# Side-chain choices for a minibinder against bacterial uS8

The surface this binder covers on uS8, a protein of the bacterial small ribosomal subunit, consists mostly of loops, along with the end of a helix and a few strand residues. It mixes glycines, which leave the backbone accessible, with nonpolar and charged side chains.

Target sequence: MSRTDPIADFITVLRNGVRAGRTEVTFPHSRMNESIARLLGREGFIERVEVTNQPGKRRFRRKWLRVHLRYFDELRRDSPLSHIGRVSKPGLRVYRGHKELPPVRGGSGVRIVSTSQGVITDIEARRRGIGGEVLVEVW

Starting binder, 64 residues: DPRIESYLLFLARIPSPTRRRLLFRRYARHVRRAGKGDAALRVLRRLARENPIIEEWLRDFLAS

The two are predicted to dock like this:
């Protein structure tokens, strides 16, 4: 498994989990992916995220993200997470100033931006007048 | 349906006003298609007394 872009791998796991109608997915912990997941929760795309310790290897205290996916219906056919895509990539970084962050999909979506003040949404970045690296786009 | 109240309260806590309004409209559409429109209306009326965001959604729901 390639480790060149853990953000891209994480959002692929999220997308596939929603497409399959899963109630939850797991992925190895990182502070960046935890921050992304918590923002997704606050913006209503997923239900919540938890950080857990998996006891599978006694010598390693590997932390995991457990993401609880959200659906509108009991059959898990329609999720508020319609699309999630990687924007900035290791081979082609994308930086934007706050004036270069127009609303995603008329305001129905968000961008997740890594800034000097932390990982925040494009809505918050505009409000604060700061820019940063655009990590993902969600709608 | 107890899940209706739980979900409406969750949606009301979403920080982006535009996003929470659009998500509510999607949810309202699903609830009506599932035949739960009357149940949702009862919950909206009860919650609207204490929540201005949900009061706005109640008006939107009745107009649709």
């Amino acid at each position: 498994m390639s480790r060149t872009d853990p953000i891209a791998d994480f959002i692929t796991v999220l997308r596939n989990g929603v497409r399959a109608g899963r109630t939850e997915v797991t992925f190895p912990h990182s502070r960046m992916n935890e921050s992304i997941a918590r923002l997704l929760g606050r913006e209503g795309f997923i239900e919540r995220v938890e950080v857990t310790n998996q006891p599978g290897k006694r010598r390693f205290r590997r932390k995991w993200l457990r993401v609880h996916l959200r659906y509108f219906d009991e059959l898990r056919r329609d999720s508020p997470l319609s699309h999630i895509g990687r924007v900035s990539k290791p081979g082609l970084r994308v930086y934007r100033g706050h004036k270069e962050l127009p609303p995603v999909r008329g305001g129905s979506g968000v961008r997740i931006v890594s800034t000097s003040q932390g990982v925040i949404t494009d809505i918050e970045a505009r409000r604060r007048g700061i820019g940063g690296e655009v990590l993902v786009e969600v709608w | 349906d107890p899940r209706i109240e739980s979900y409406l309260l969750f949606l009301a806590r979403i920080p982006s006003p535009t996003r929470r309004r659009l998500l509510f409209r999607r949810y309202a559409r699903h609830v009506r298609r599932a035949g739960k429109g009357d149940a949702a209306l009862r919950v909206l009326r009860r919650l609207a007394r204490e929540n201005p965001i949900i009061e706005e959604w109640l008006r939107d729901f009745l107009a649709s």

All structures here are predictions, and each effect on binding is judged from those computed complexes, with nothing measured. Every candidate is compared with the parent, meaning the best design so far, and its swaps carry forward only if it becomes the new parent.

## The binder's first two helices and their connecting loop

The first candidate is Y7Q/R19K. Binder Y7, on helix 1, rests against target F72. Binder R19, on helix 2, forms a salt bridge with target E43, lies against F45 and hydrogen-bonds to the backbones of E43 and S108. Carrying both swaps, the design probably binds far more weakly than the parent, and the prediction settles on no reliable pose. Lysine keeps the charge but may not reproduce arginine's spread of hydrogen bonds, though Y7Q could also be responsible.

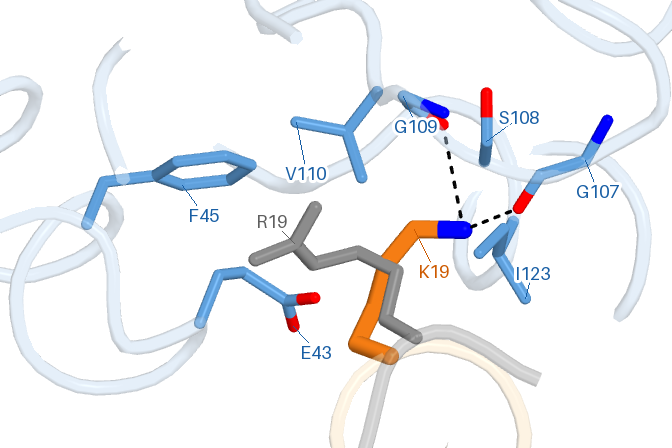
R19K, with the old side chain in gray, the new one in orange, and target residues including E43, F45 and S108 in blue. Only one of the repeated predictions is pictured each time, with dashes for its possible hydrogen bonds; a bond that most other predictions lack is treated as absent in the text.

Y7D/T18N replaces the same tyrosine on target F72, plus a threonine that sits against target G107. The predicted effect is strongly favorable, and this becomes the parent. Binder D7 still meets target F72 and adds a salt bridge to target R70, which also gains hydrogen bonds from binder S6. Since binder N18 only grazes target G107, the polar network around R70 is the likelier explanation, although neither swap is tested alone.

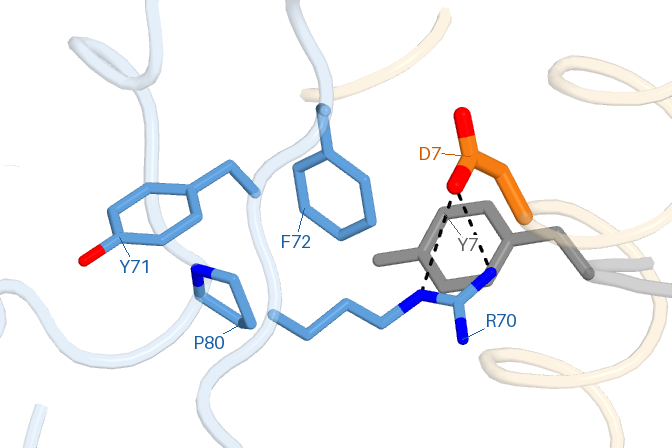
Y7D beside target R70, Y71, F72 and P80.

In P15H/S16I/L22A, the outgoing proline touches target R42 and E43, the serine skims target I123, and the leucine covers target G107 and S108. With these swaps in place, the modelled binder appears to match the parent, which stays. Binder H15 and I16 make backbone hydrogen bonds to target E43, while A22 keeps little contact. Binder R19 loses its salt bridge but gains bonds to the target backbone, so gains and losses may cancel.

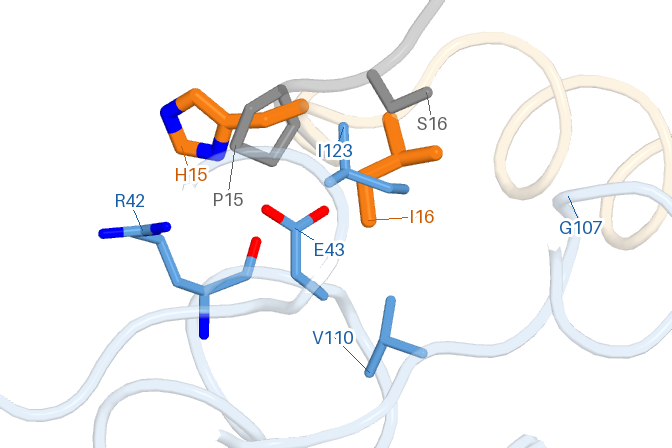
P15H and S16I near target R42, E43 and I123.

## Around target G44, R70 and D78

F10E/R26L removes a ring spanning target G44, I46, E47, R70 and P80, and an arginine that pairs with target D78 and hydrogen-bonds to S82 and the S79 backbone. Carrying these, the binder is predicted to be much weaker. The pose shifts: binder E10 pairs with target R70, binder S6 and D7 lose their bonds to it, and binder L26 leans on target F72. The new salt bridge seems a poor exchange for the lost packing and polar contacts.

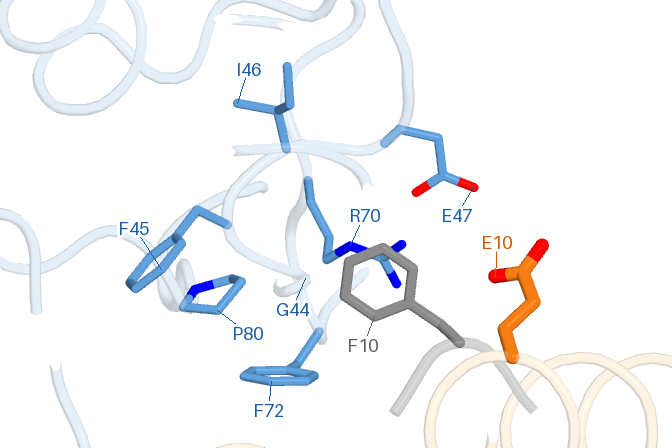
F10E among target G44, I46, E47, R70 and P80.

R3E/F10L puts leucine in place of that ring and reverses the charge of a residue lying against target E74. The computed effect is strongly unfavorable. Binder L10 hardly reaches target R70, and binder E3 brings a negative charge close to target E74. Poorer surface coverage and repulsion could both contribute.

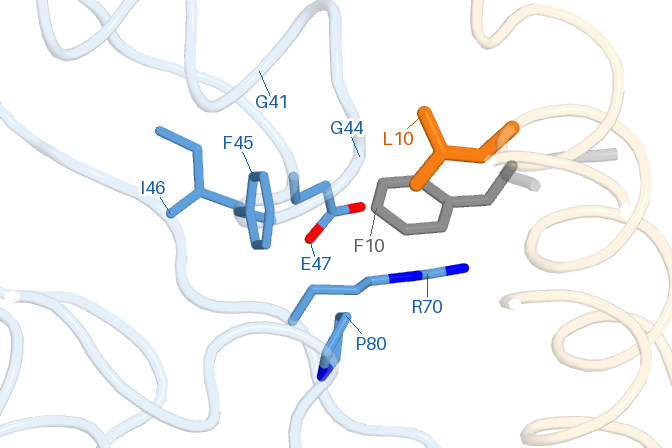
F10L with target G44, E47, R70 and P80 nearby.

L11N/H30Q changes a leucine resting on target F72 and a histidine hydrogen-bonded to target D78. With this pair in place, the binder is expected to fall far short of the parent. It docks differently, and neither new residue holds a steady contact. Losing nonpolar support at binder position 11 may unsettle the pose, but the two effects cannot be separated.

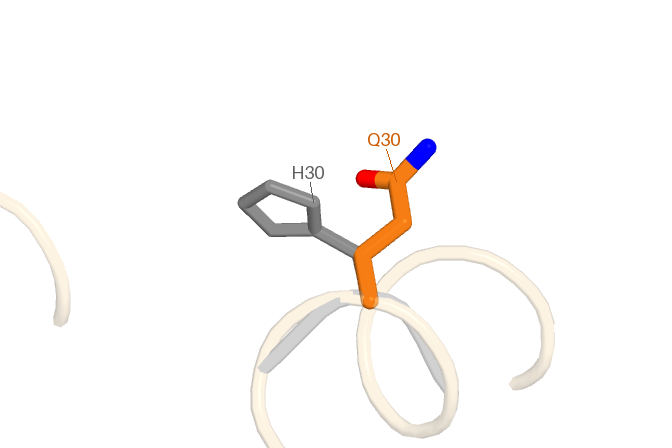
H30Q, with the old binder laid onto the new pose and no target residue close enough to draw.

Next is D7G/R13Q/H30Y. The aspartate pairs with target R70, the arginine brushes target R42 and E47, and the histidine bonds to target D78. A binder carrying all three is predicted to be far weaker. Binder Y30 settles against target D73, but binder G7 and Q13 make no lasting contact, and S6 loses its bonds to target R70. The dismantled R70 network is a plausible cause, and glycine may also loosen helix 1.

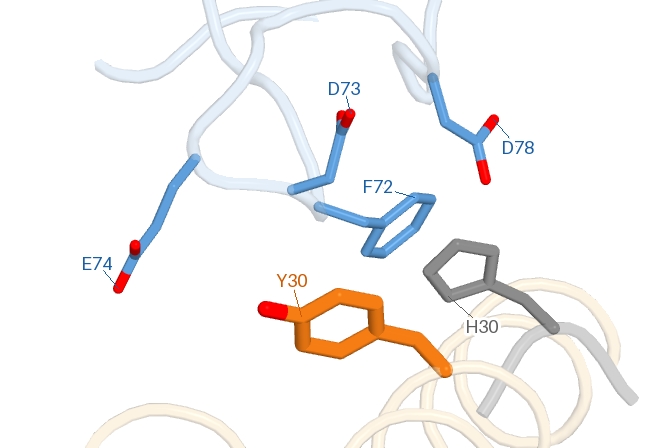
H30Y alongside target F72, D73, E74 and D78.

## The target's glycine-rich loop and the F72 patch

S6E/S16M replaces two serines, the first hydrogen-bonded to target R70 and the second just reaching target I123. The modelled effect is unfavorable. Binder M16 spreads over target G107 through V110 and I123, but binder E6 sits near the like charge of target E47, and binder R19 loses its salt bridge. The extra packing apparently fails to make up for the disturbed polar contacts.

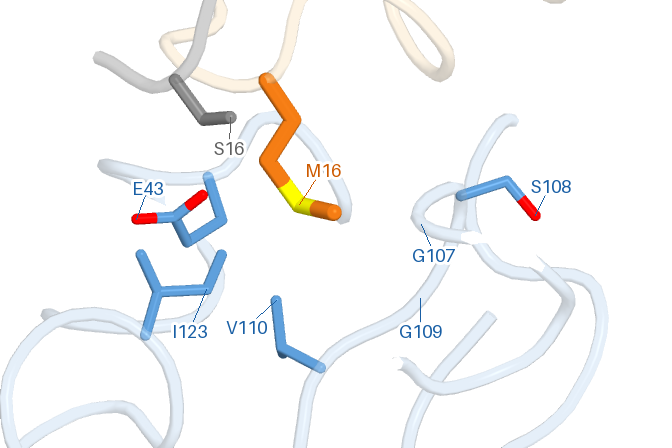
S16M by target G107, S108, G109, V110 and I123.

L23H/H30S swaps a leucine with no steady contact in this parent, along with the histidine on target D78. With both in place, the binder is predicted to outbind the parent, and it takes over that role. Binder H23 lies against target F72 and P80, while binder S30 hydrogen-bonds to the F72 backbone and touches target D73. Binder K36 also gains a salt bridge to target E74. A closer fit along this loop plausibly outweighs the loss of binder S6's hydrogen bonds.

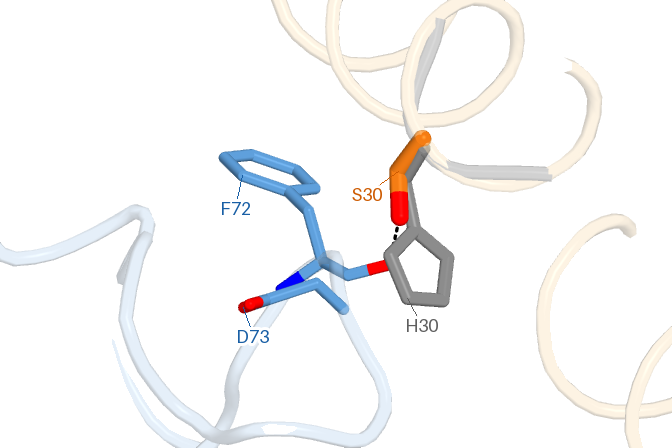
H30S near target F72 and D73, with the old binder laid onto the new pose.

I14K/R19K/R26K puts lysine at three sites. The isoleucine covers target E43 and G44, binder R19 bonds to target E43 and S108, and binder R26 engages target F72, D78 and S79. Carrying the lysines, the binder is expected to be much weaker. In a different pose, binder K14 takes up target S108, binder K19 moves to target G106, and binder K26 keeps only its salt bridge. This suggests that positive charge alone cannot replace the original shapes and hydrogen bonds.

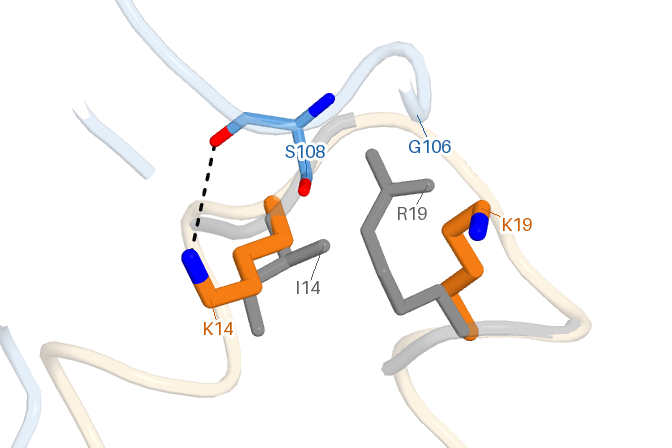
R19K and I14K near target G106 and S108, with the old binder laid onto the new pose.

D7K/L22F/Y27E alters the partner of target R70, a leucine grazing target S108, and a tyrosine on target F72. The predicted effect is heavily unfavorable. No dependable pose emerges, so there are no new contacts to read. Lysine facing target R70 and glutamate near an acidic target loop could both be repelled.

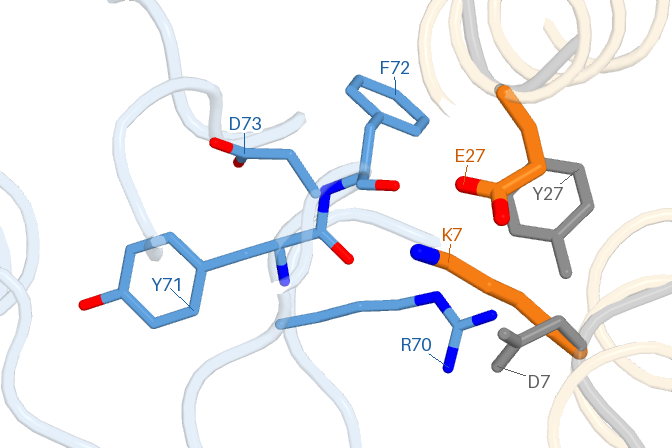
D7K and Y27E by target R70, Y71, F72 and D73, with the variant laid onto the earlier design's pose.

F10D/R13F takes the ring off target G44, E47 and R70 and installs one where arginine brushes target R42. With these in place, the modelled binder appears to trail the parent badly. Its placement is again uncertain. Aspartate near target E47 probably suits the site poorly, and a ring one turn away brings no evident rescue.

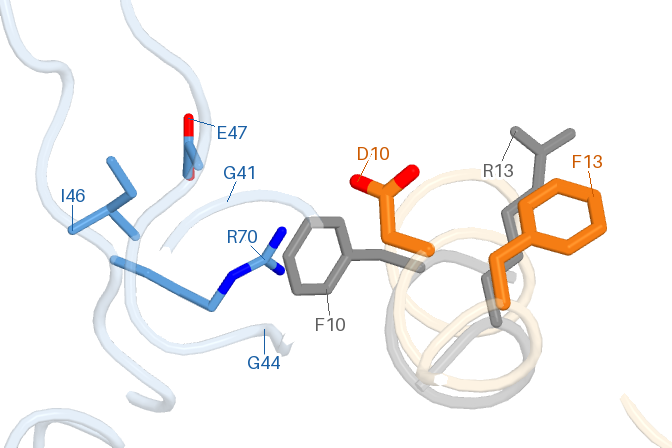
F10D and R13F with target G41, G44, I46, E47 and R70.

## Helix 2 and target F45, F72 and P80

In N18T/H23F/W57M, the asparagine skims target G106, the histidine touches target F72 and P80, and the tryptophan, on helix 4, has no steady target contact. Carrying these swaps, the binder is predicted to be stronger and becomes the parent. Binder F23 keeps both of histidine's partners and adds target F45, while the restored binder T18 fits against target G107 and S108. A nonpolar ring plausibly suits a patch of phenylalanines and proline. Threonine may share the credit, and an indirect effect of binder M57, which stays off the target, is possible.

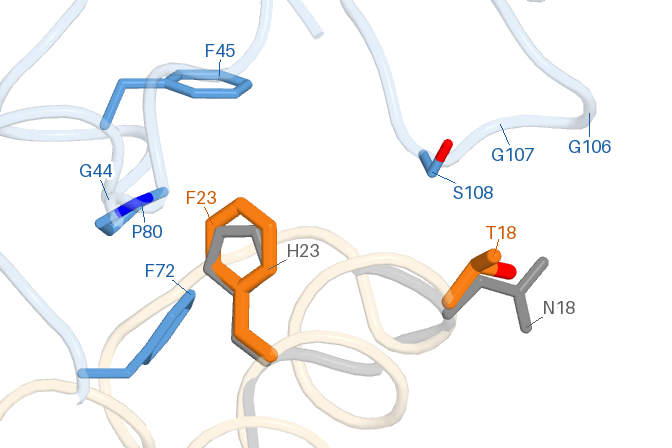
H23F and N18T with target F45, F72, P80, G107 and S108.

R3M/F10M/F23H changes an arginine that now has no stable contact and two rings, one on target G44, E47 and R70, the other on target F45, F72 and P80. The computed effect is strongly unfavorable. Binder M3 stays free and H23 keeps the same neighbors, but M10 misses target G44, and the salt bridge from binder D7 disappears. The contacts point toward position 10, though histidine's polarity may also cost something.

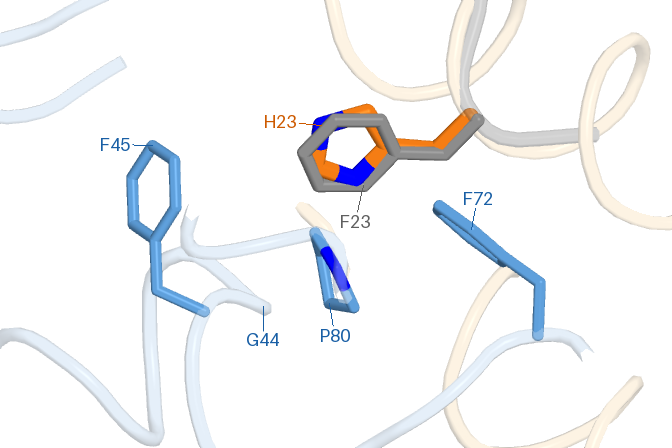
F23H facing target G44, F45, F72 and P80.

F23K/S30A replaces that helix 2 ring and the serine bonded to the target F72 backbone. With this pair in place, the binder is expected to underperform the parent by a wide margin. The pose shifts, with binder K23 leaving target F45 and P80 for D78 and S79. Binder A30 lacks the hydroxyl, and binder F10 loses part of its packing. Lysine seems to favor polar partners at the expense of the nonpolar patch.

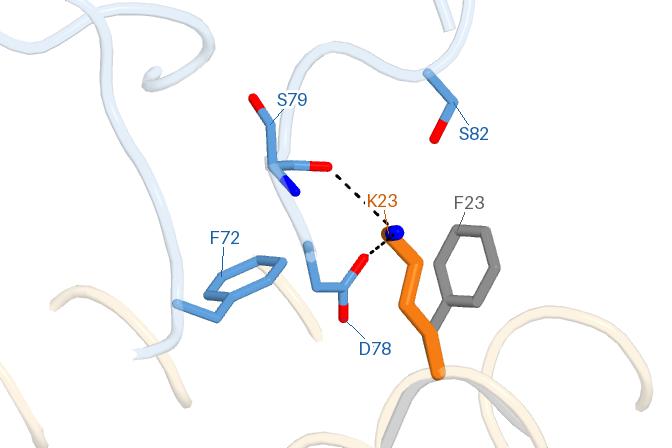
F23K near target F72, D78, S79 and S82, with the old binder laid onto the new pose.

## The binder's connecting loop and its flanks

R13T/S16N/Y27M involves light contacts with target R42 and F72, from the arginine and tyrosine respectively, and the serine's hydrogen bond to the target G107 backbone. Carrying it, the binder is predicted to be weaker. All three replacements keep those contacts, and binder T18 merely slips off target G107, so the contacts explain little of the decline.

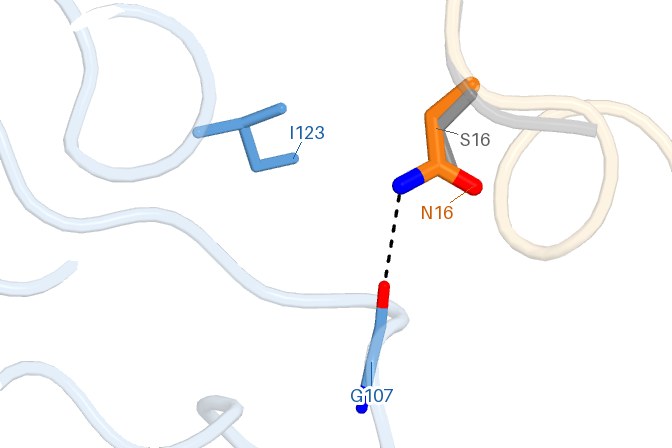
S16N beside target G107 and I123.

I14T/F23L/S64H changes the isoleucine over target E43 and G44, the ring on target F45, F72 and P80, and a terminal serine with no steady partner. The modelled effect is sharply unfavorable. Binder T14 scarcely touches its site, H64 stays free, and L23 reaches only target P80. Binder R19 loses its salt bridge and S30 its hydrogen bond. Smaller side chains at 14 and 23 probably leave the interface underfilled.

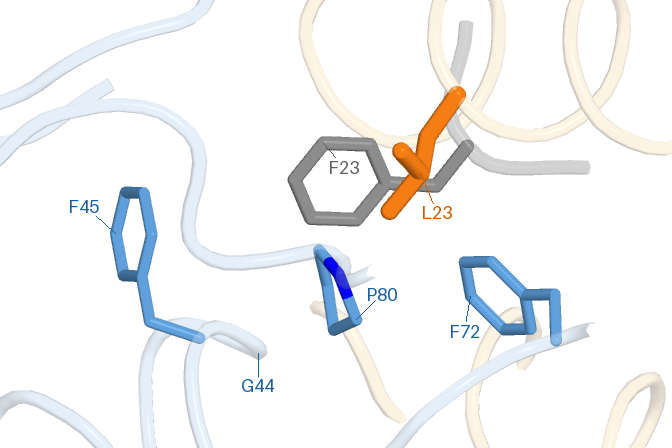
F23L with target G44, F45, F72 and P80.

T18V/K36R/A48G swaps the threonine on target G107 and S108, the lysine paired with target E74, and a helix 3 alanine with no regular contact. With these in place, the binder is predicted to match the parent, which is kept. Binder V18 and R36 reproduce the old contacts, and G48 adds none. That suggests shape matters more than the hydroxyl at 18, and that either positive side chain serves at 36.

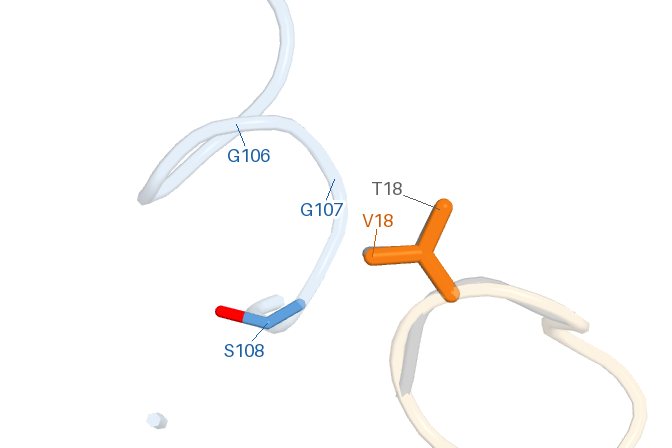
T18V against target G106, G107 and S108.

F10M/L11S/L22E replaces the ring on target G44, E47 and R70, and two leucines that lightly touch target F72 and S108. Carrying these, the binder is expected to be weaker. Binder M10 holds target G44 and R70 but not E47, binder S11 loses contact, and binder E22 rests on target S108. As in the other candidate with methionine at 10, binder D7 loses its salt bridge, hinting that the ring helps position target R70.

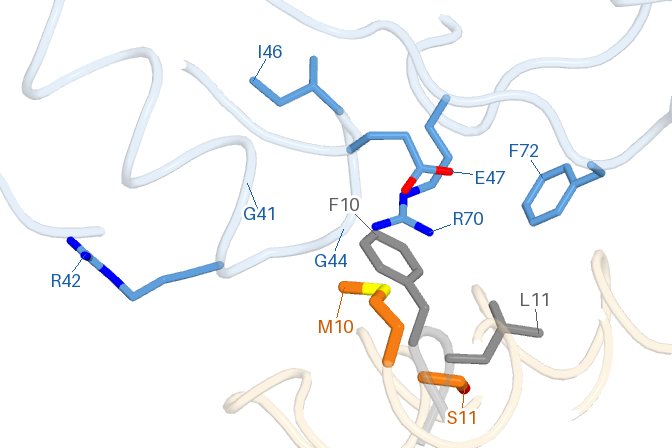
F10M and L11S near target G44, E47, R70 and F72.

## What this surface wants from a binder

The best design overall is the N18T/H23F/W57M candidate, which differs from the start by Y7D/L23F/H30S/W57M. It is predicted to bind far better than the start, with a confidently modelled interface.

Final sequence: DPRIESDLLFLARIPSPTRRRLFFRRYARSVRRAGKGDAALRVLRRLARENPIIEEMLRDFLAS

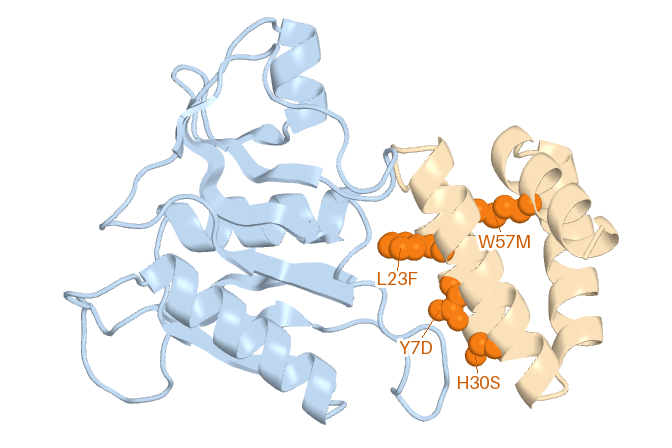
The whole final complex, with the target in pale blue, the binder in pale orange, and side chains that differ from the start as orange spheres.

The predictions favor two binder phenylalanines, F10 over target G44, E47 and R70, and F23 against target F45, F72 and P80. They also favor isoleucine at binder position 14, over target E43 and G44, and accept either threonine or valine at 18, along the glycine-rich loop.

Around that packing, the preferred polar residues are aspartate at binder position 7, facing target R70, and arginines at 19 and 26, which reach target E43 and D78 while also bonding to backbone. Serine at binder position 30 suits the target F72 backbone, and lysine or arginine at 36 complements target E74.

The models argue against smaller or charged replacements for the two rings, lysine in place of the two arginines, and like charges facing target E47, R70 or E74. Because every candidate combines swaps, these preferences are inferences, best supported at repeatedly varied positions such as binder 10 and 23.